An isoleucine on a strand of the periplasmic component of the cyanobacterial Tol biopolymer transport system lay at the centre of the site studied here, with two helices and a strand of a 74-residue minibinder gathered around it. All structures and binding outcomes were estimated by computation, and none was measured.

Target sequence (possibly a single domain): MDQSLNSRFNDEQPSLSGDGRWLALVSNRNGAREILVYDLRNNQLISLPGLNQANTIAESPSLSRTGRYLVYLSSIQGRPDIALYDRLTKKTELLTLNYRQWVRNPKISPDGRYIVFETAKRGQWDIEILDRGPQIELDITEGAPVENPPTAP

Starting binder: MKKLTLKEIEKIKEIAKPDTPVKEVRKVFKKYGLSNADRLMLYAYRDGSSNIKKAIKEAKKENPGIRIRLKRLN

Here is the predicted structure of the unmutated complex.
């Protein structure tokens, strides 16, 4: 039984995929804050190979429309970084390795193309939007509105 | 501190329906902390697509002092 659905843990930080199927949560059940994903259709937690690593914290999840892409705040480098996890390939990419500023509150667009987060300069939080480019595999479901195709390159 | 129960999960699922007014979706997510990043994504979330220029325009209408940078990842 997944205990992350009950609030006996510190933070829950829910993120729902646009199709309503996948619910990402933060849980401290394993002694550190980590991300769990719940399949609302089948009422079960799912495996996220490679995402939650020993001695790291993962929090602030955001899912794309079908739940393929998950961005989150990771401490794997010893400081906060925005990470992108692709549930299809099971690979993680750190998106802010060259940032010297604090980062927080990542969100991913429904199709997975844009990643939004806050970055701090002294005294002020600004919004940064990272465009993954038109070449990425978009997270579009059958029957979902189709984003305007890129104009011919 | 926010609690997330099975009842709250079902409520989130009901609110995620495509025809739910944006105002009602915003009320639910305000309980869990609505950041500027959340506001920026609100239109994209509801559209099922990423109309980033529209989202930026709407975010600036809600908070004219907000500073936003758009850059290519690579």
């Amino acid at each position: 039984m997944d205990q992350s659905l009950n609030s006996r843990f510190n933070d829950e930080q829910p993120s729902l995929s646009g199709d309503g199927r996948w619910l990402a949560l933060v849980s401290n059940r394993n002694g550190a804050r980590e991300i769990l994903v719940y399949d609302l259709r089948n009422n079960q937690l799912i495996s996220l190979p490679g995402l939650n690593q020993a001695n790291t914290i993962a929090e602030s999840p955001s899912l794309s429309r079908t739940g393929r892409y998950l961005v989150y705040l990771s401490s794997i480098q010893g400081r906060p970084d925005i990470a992108l996890y692709d549930r299809l390939t099971k690979k993680t990419e750190l998106l802010t390795l060259n940032y010297r500023q604090w980062v927080r509150n990542p969100k991913i667009s429904p199709d997975g193309r844009y990643i939004v987060f806050e970055t701090a300069k002294r005294g002020q939080w600004d919004i940064e939007i990272l465009d993954r480019g038109p070449q990425i595999e978009l997270d579009i479901t059958e029957g979902a509105p189709v984003e305007n195709p890129p104009t011919a390159p | 501190m926010k609690k997330l129960t099975l009842k709250e999960i079902e409520k989130i699922k009901e609110i995620a329906k495509p025809d739910t007014p944006v105002k009602e979706v915003r009320k639910v997510f305000k309980k869990y902390g609505l950041s500027n990043a959340d506001r920026l994504m609100l239109y994209a979330y509801r559209d099922g697509s990423s109309n980033i220029k529209k989202a930026i325009k709407e975010a600036k209408k809600e908070n004219p002092g907000i500073r936003i940078r758009l850059k290519r990842l690579n």

The isoleucine was target I129. The binder's strand paired with the target backbone from I127 to D131, helix 3 lay over target K107, V116 and E118, and helix 1 reached target L23. At each step a script made two substitutions in the best binder so far, the template, against which the variant was compared.

Step 1 introduced I9→Q in helix 1 and S49→Y in a loop. I9 had rested on target L23, while S49 only grazed target P110. Once both were introduced, the predicted interaction strengthened greatly, and the variant became the template. In a shifted pose, Q9 hydrogen-bonded to the backbone of target P14, Y49 lay against target P110, and binder L6 reached target P14. An amide suits an exposed backbone and an aromatic ring suits a proline face, so either change may have contributed.

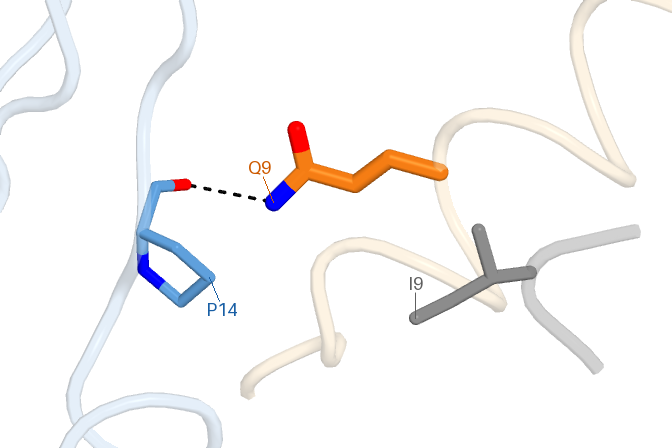
I9→Q near target P14, with the old binder laid onto the new pose; in close-ups the old side chain is gray, the new one orange and target residues blue. In every panel, a dashed line is a polar contact in that particular model; the text goes by what most predictions agree on, which may be fewer bonds.

Step 2 combined P18→F, at a loop position without steady target contact, with A37→F in helix 3, where alanine touched target E118 and hydrogen-bonded to it through the backbone. The pair was expected to lower affinity sharply. F18 found no partner, whereas F37 pressed against target N105, K107, V116, F117, E118 and I127. The pose moved and Q9 lost its hydrogen bond, suggesting that the ring was too bulky for this close approach.

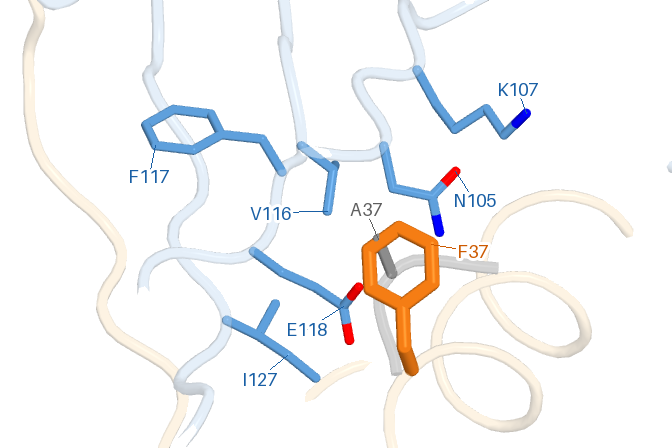
A37→F with target N105, K107, V116, F117, E118 and I127.

Step 3 made the loop substitutions K3→P and Y49→G. K3 had touched target Q13, near the like charge of target R33, and Y49 had covered target P110. The variant, as modelled, may well bind less tightly than the template. P3 still met target Q13, but G49 only skimmed the region around target P110, and helix 3 lost its backbone hydrogen bonds to target E118. Removal of the ring was a plausible cause.

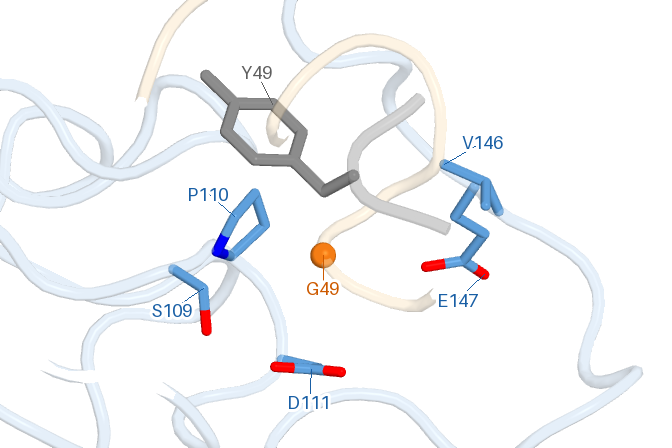
Y49→G with target S109, P110, D111, V146 and E147.

Step 4 paired S35→P, just before helix 3, with K71→V in the strand. S35 had hydrogen-bonded to target N105 and E118, and K71 had lain on target L130 while pairing with the backbone of target I129 and D131. The prediction classed this mutant as strongly affinity-reducing. V71 preserved the pairing but no longer reached target L130. Proline, which cannot donate a hydrogen bond, gave up both bonds of S35, and either loss could have mattered.

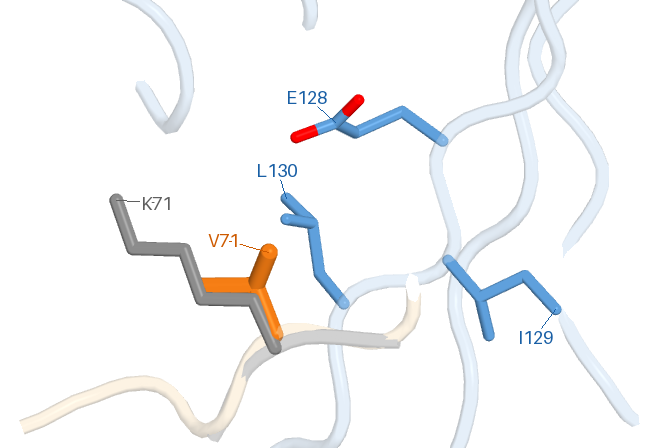
K71→V with target E128, I129 and L130.

Step 5 tested L6→I in helix 1, where leucine nestled among target P14, L16 and L23, together with P18→K at the noncontacting loop position. Under these substitutions the computed interface became neither stronger nor weaker, and the template was retained. I6 kept the same partners and added target S15, while K18 made no lasting contact. The patch apparently accepted either aliphatic shape.

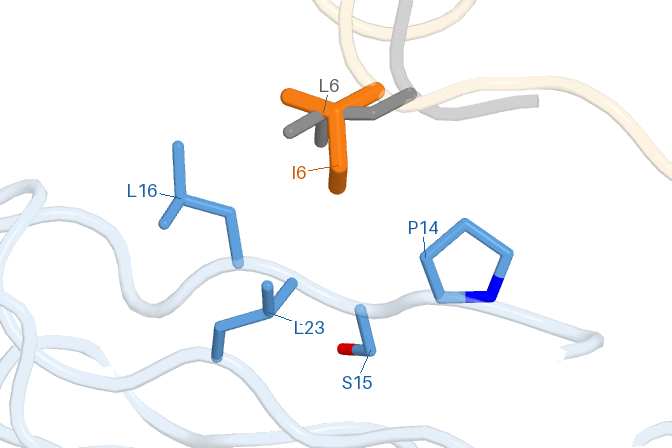
L6→I with target P14, S15, L16 and L23.

Step 6 brought Y49→L, replacing the ring on target P110, and L73→F near the C terminus, where leucine met target L95 and R132 and the backbone of target D131. Their predicted effect was a large fall in affinity. L49 left the proline and only brushed target Y114 and I140. F73 kept target L95 but exchanged target R132 for E93 and L130, and the pose shifted. Hydrophobicity alone seemed insufficient at position 49, although the larger residue at 73 may have shared responsibility.

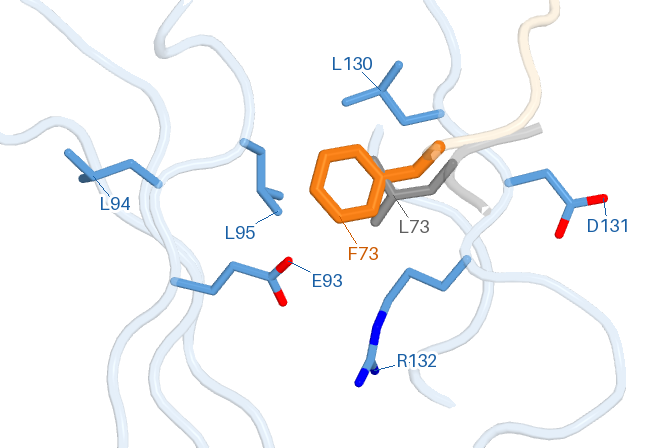
L73→F with target E93, L94, L95, L130, D131 and R132.

Step 7 reversed two charges with K3→E and R72→E. K3 had touched target Q13, and R72, in the strand, had lain along target D131 and G133 and hydrogen-bonded to target Q135. With both in place, the modelled interaction weakened. E3 sat close to target E12, and E72 lost the arginine's contacts while remaining near target D131. Repulsion between carboxylates at either site was the likely explanation.

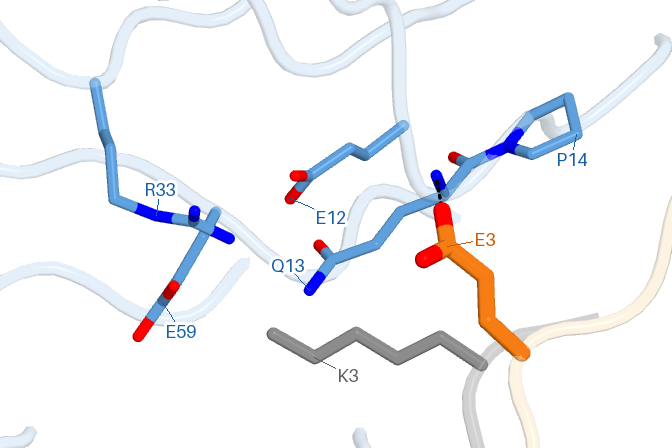
K3→E with target E12, Q13, P14, R33 and E59.

Step 8 joined L40→F in helix 3, where leucine fitted against target V116, I127 and I129, to Y49→S, which restored the starting residue opposite target P110. These changes were expected to reduce affinity substantially. F40 kept target V116 and I129 but missed I127, and S49 scarcely reached the proline. The result again pointed to a role for Y49, though a rigid ring may also have fitted the aliphatic cluster poorly.

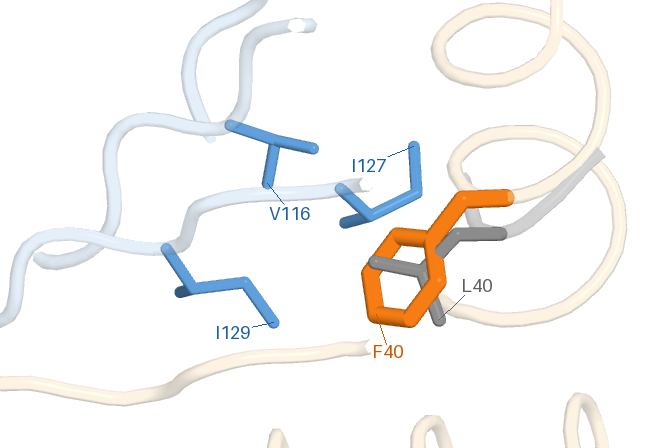
L40→F with target V116, I127 and I129.

Step 9 comprised I68→V, at a strand position touching target I127 and I129, and L73→Q, at the leucine lying on target L95 and R132. The resulting binder was predicted to hold the target less tightly than the template. V68 retained both isoleucine contacts. Q73 hydrogen-bonded to target E93 and touched target L130 but left target L95, and binder I66 lost target I127. The new polar bond probably did not repay the lost hydrophobic packing.

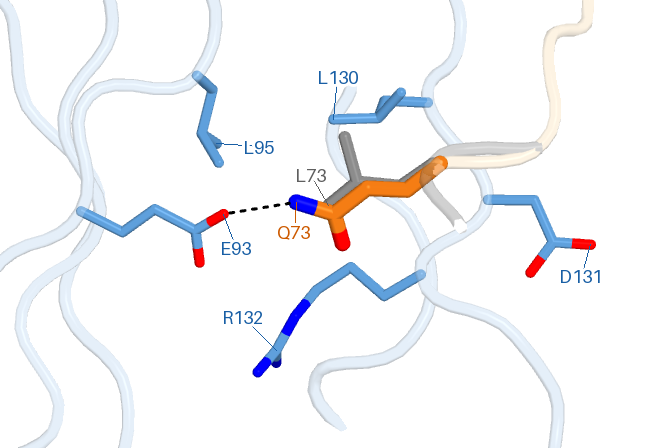
L73→Q with target E93, L95, L130, D131 and R132.

Step 10 introduced L4→P and L6→D near the N terminus. L4 had only brushed target P14, whereas L6 had occupied the patch of target P14, L16 and L23. The mutant was classified computationally as markedly affinity-reducing. D6 made no stable contact, P4 settled on target Y38 in an altered pose, and the Q9 hydrogen bond disappeared. A carboxylate is costly to bury among nonpolar groups, which may have dislodged helix 1.

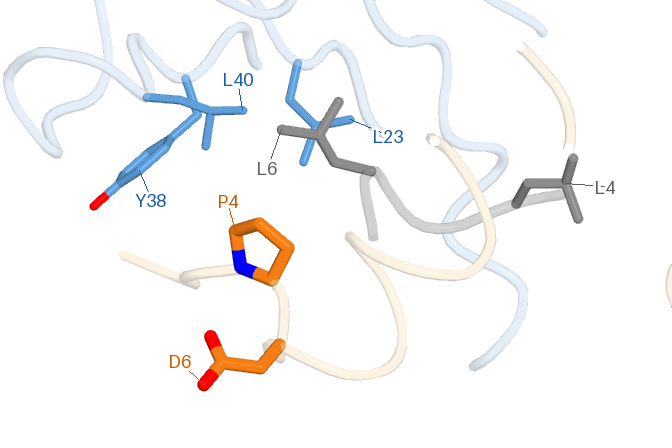
L6→D and L4→P with target L23, Y38 and L40, the old binder laid onto the new pose.

Step 11 made L6→K and L40→V, replacing the leucine on target P14, L16 and L23 and the one on target V116, I127 and I129. Under this pair the predicted interface became much weaker. K6 lost the patch, V40 hardly reached its cluster, and the binder shifted. A charge at the first site and a shorter side chain at the second were both plausible causes.

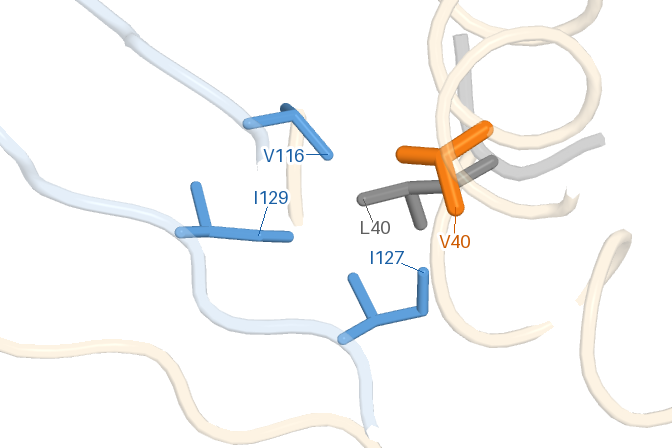
L40→V with target V116, I127 and I129.

Step 12 again used L6→K at the nonpolar patch, now with M1→G, removing a methionine that touched target R104 and N105. The computed effect was a steep drop in affinity. Neither new residue held a contact, and the pose rearranged, bringing binder F29 onto target P14. Every variant with a charge at position 6 had abandoned that residue's contacts, implying a need for a hydrophobic side chain.

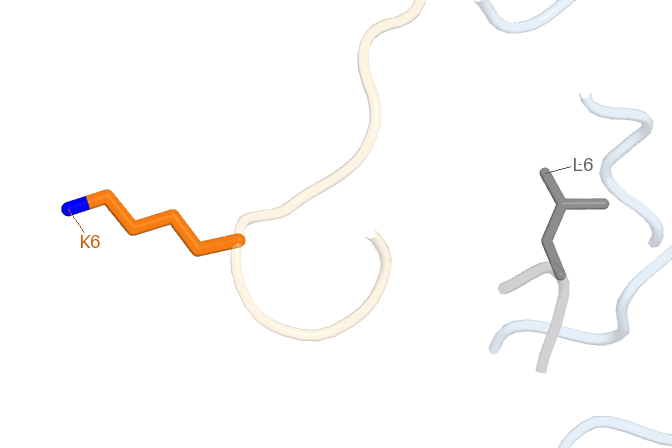
L6→K with the old binder laid onto the new pose and no target residue near enough to draw.

Step 13 altered the loop before the strand with N63→L and R67→K. N63 had no steady partner, while R67 paired with the backbone of target I127 and formed a salt bridge to target D126, close to the positive target R122. Once both were made, the predicted interaction strengthened, and this variant became the template. L63 lightly touched target I127, and K67 kept the pairing, with a backbone hydrogen bond to target D126 in place of the salt bridge. Extra nonpolar cover or reduced repulsion may have helped, but the contacts did not settle which.

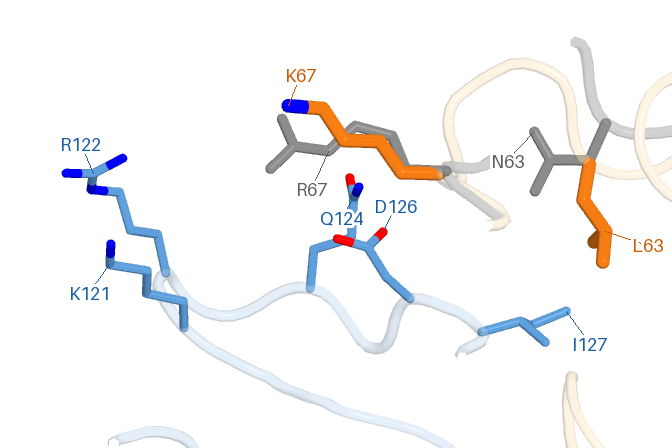
R67→K and N63→L with target K121, R122, Q124, D126 and I127.

Step 14 combined L4→S, at the leucine grazing target P14, with G65→D, at a loop glycine whose backbone hydrogen-bonded to target Q124. The pair was expected to lower affinity greatly. S4 had no lasting contact and D65 kept the bond, though the pose moved. These contacts explained little; the loop may have required a conformation that glycine adopts more easily.

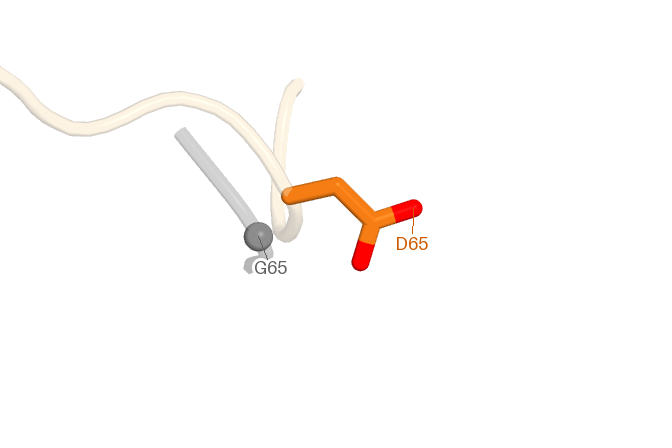
G65→D, with no target residue near enough to draw.

Step 15 enlarged two residues beside target I127 with L63→Y and I68→F. L63 had touched it lightly and I68 more fully. On the prediction, this variant may well bind far less tightly than the template. Y63 made no steady contact, and F68 spanned target I127 and I129. The pose shifted and binder I52 lost target I129, possibly through crowding by one or both rings.

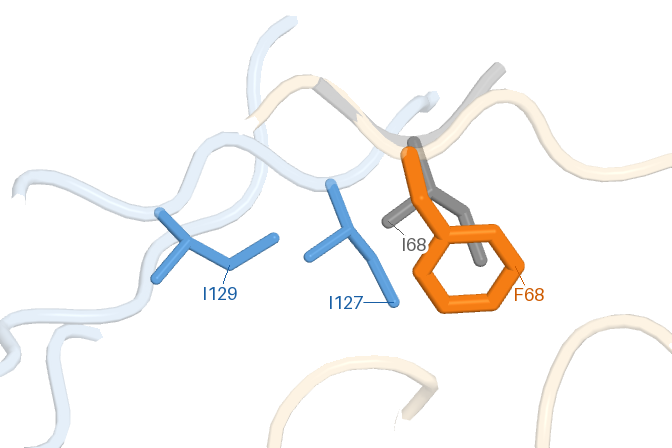
I68→F with target I127 and I129.

Step 16 repeated I68→F over target I127, this time with K67→R, where lysine lay against target D126 and paired with target I127. The mutant was classed as roughly affinity-neutral by the prediction and was not carried forward. R67 reproduced the lysine's contacts, while F68 gained target I129 as binder I52 lost it. Phenylalanine was thus tolerable here, suggesting that the decline in step 15 depended on L63→Y, alone or in combination.

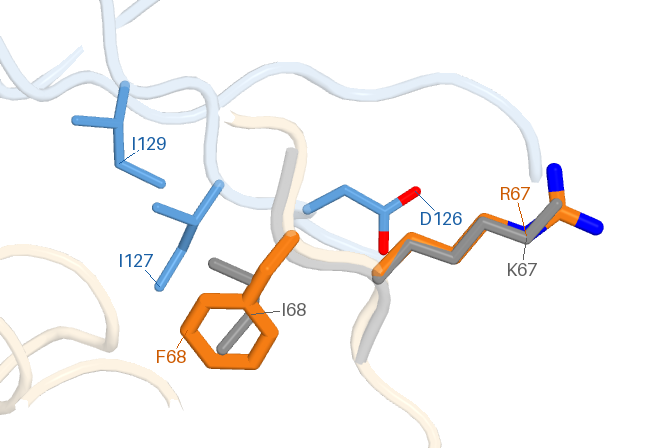
K67→R and I68→F with target D126, I127 and I129.

Step 17 introduced Q9→V and K71→H. Q9 had bonded to the backbone of target P14. In this template, K71 formed a salt bridge with target E128 and a hydrogen bond with target Y99, besides touching target L130. Under the two changes the modelled interface became considerably weaker. V9 touched target L5 instead, and the pose moved. H71 kept the strand pairing and target L130, but had only a hydrogen bond to target E128 and none to Y99. Either lost polar anchor could have been responsible.

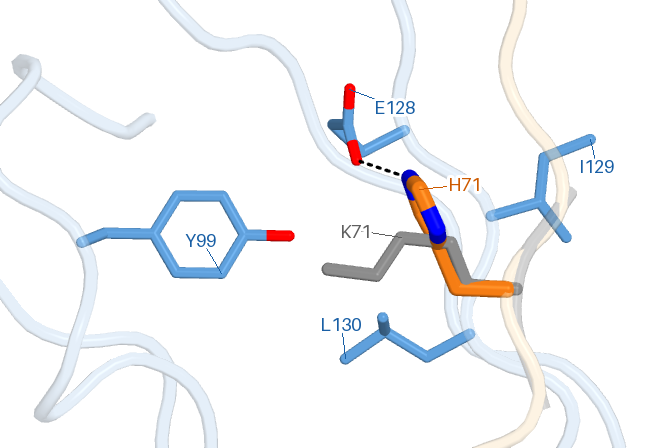
K71→H with target Y99, E128, I129 and L130.

Step 18 paired L40→Q, at the leucine on target V116, I127 and I129, with K67→L, at the lysine beside target D126. Their predicted effect was a severe loss of affinity. No reliable binding mode emerged, so new contacts could not be assigned. A polar amide in the central nonpolar cluster was a likely cause, although K67→L could not be excluded.

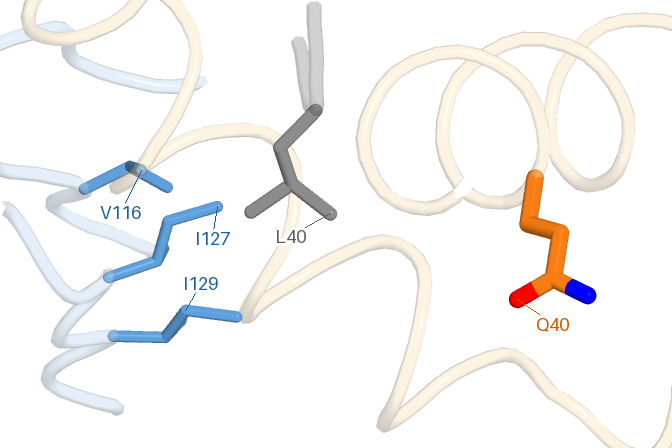
L40→Q with target V116, I127 and I129, the variant laid onto the earlier design's pose.

The best design overall came from step 13 and carried I9→Q, S49→Y, N63→L and R67→K. Its interface was modelled with confidence, and its predicted binding was far stronger than that of the starting binder.

Final binder: MKKLTLKEQEKIKEIAKPDTPVKEVRKVFKKYGLSNADRLMLYAYRDGYSNIKKAIKEAKKELPGIKIRLKRLN

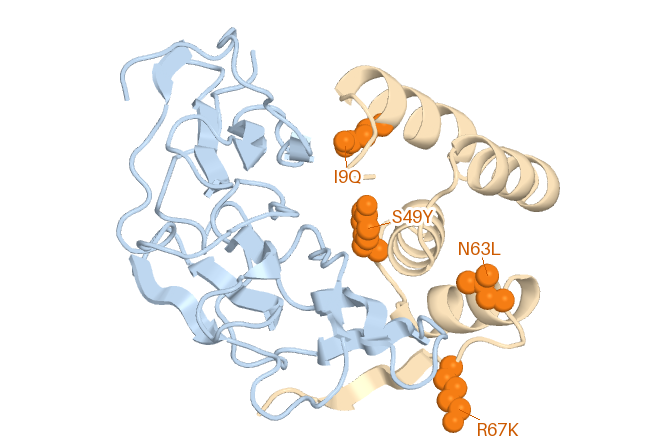
The final complex, with the target pale blue, the binder pale orange and side chains differing from the start as orange spheres.

Although no substitution was tested alone, the predictions favored a binder strand paired with target I127 to D131, backed by nonpolar residues. Binder L40, M41, I52, I56, I68 and L70 together covered target Y114, V116, I127 and I129, and leucine at 40 fared better than larger, smaller or polar replacements. Around this core, the models preferred leucine or isoleucine at binder position 6, glutamine at 9 for the backbone of target P14, tyrosine at 49 for target P110, and leucine at 63 and 73. They also favored serine at 35, a small residue at 37, glycine at 65, lysine or arginine at 67, and lysine at 71 near target E128. They disfavored charge at position 6, bulk at 37, polarity at 40, and acidic side chains facing target E12 or D131.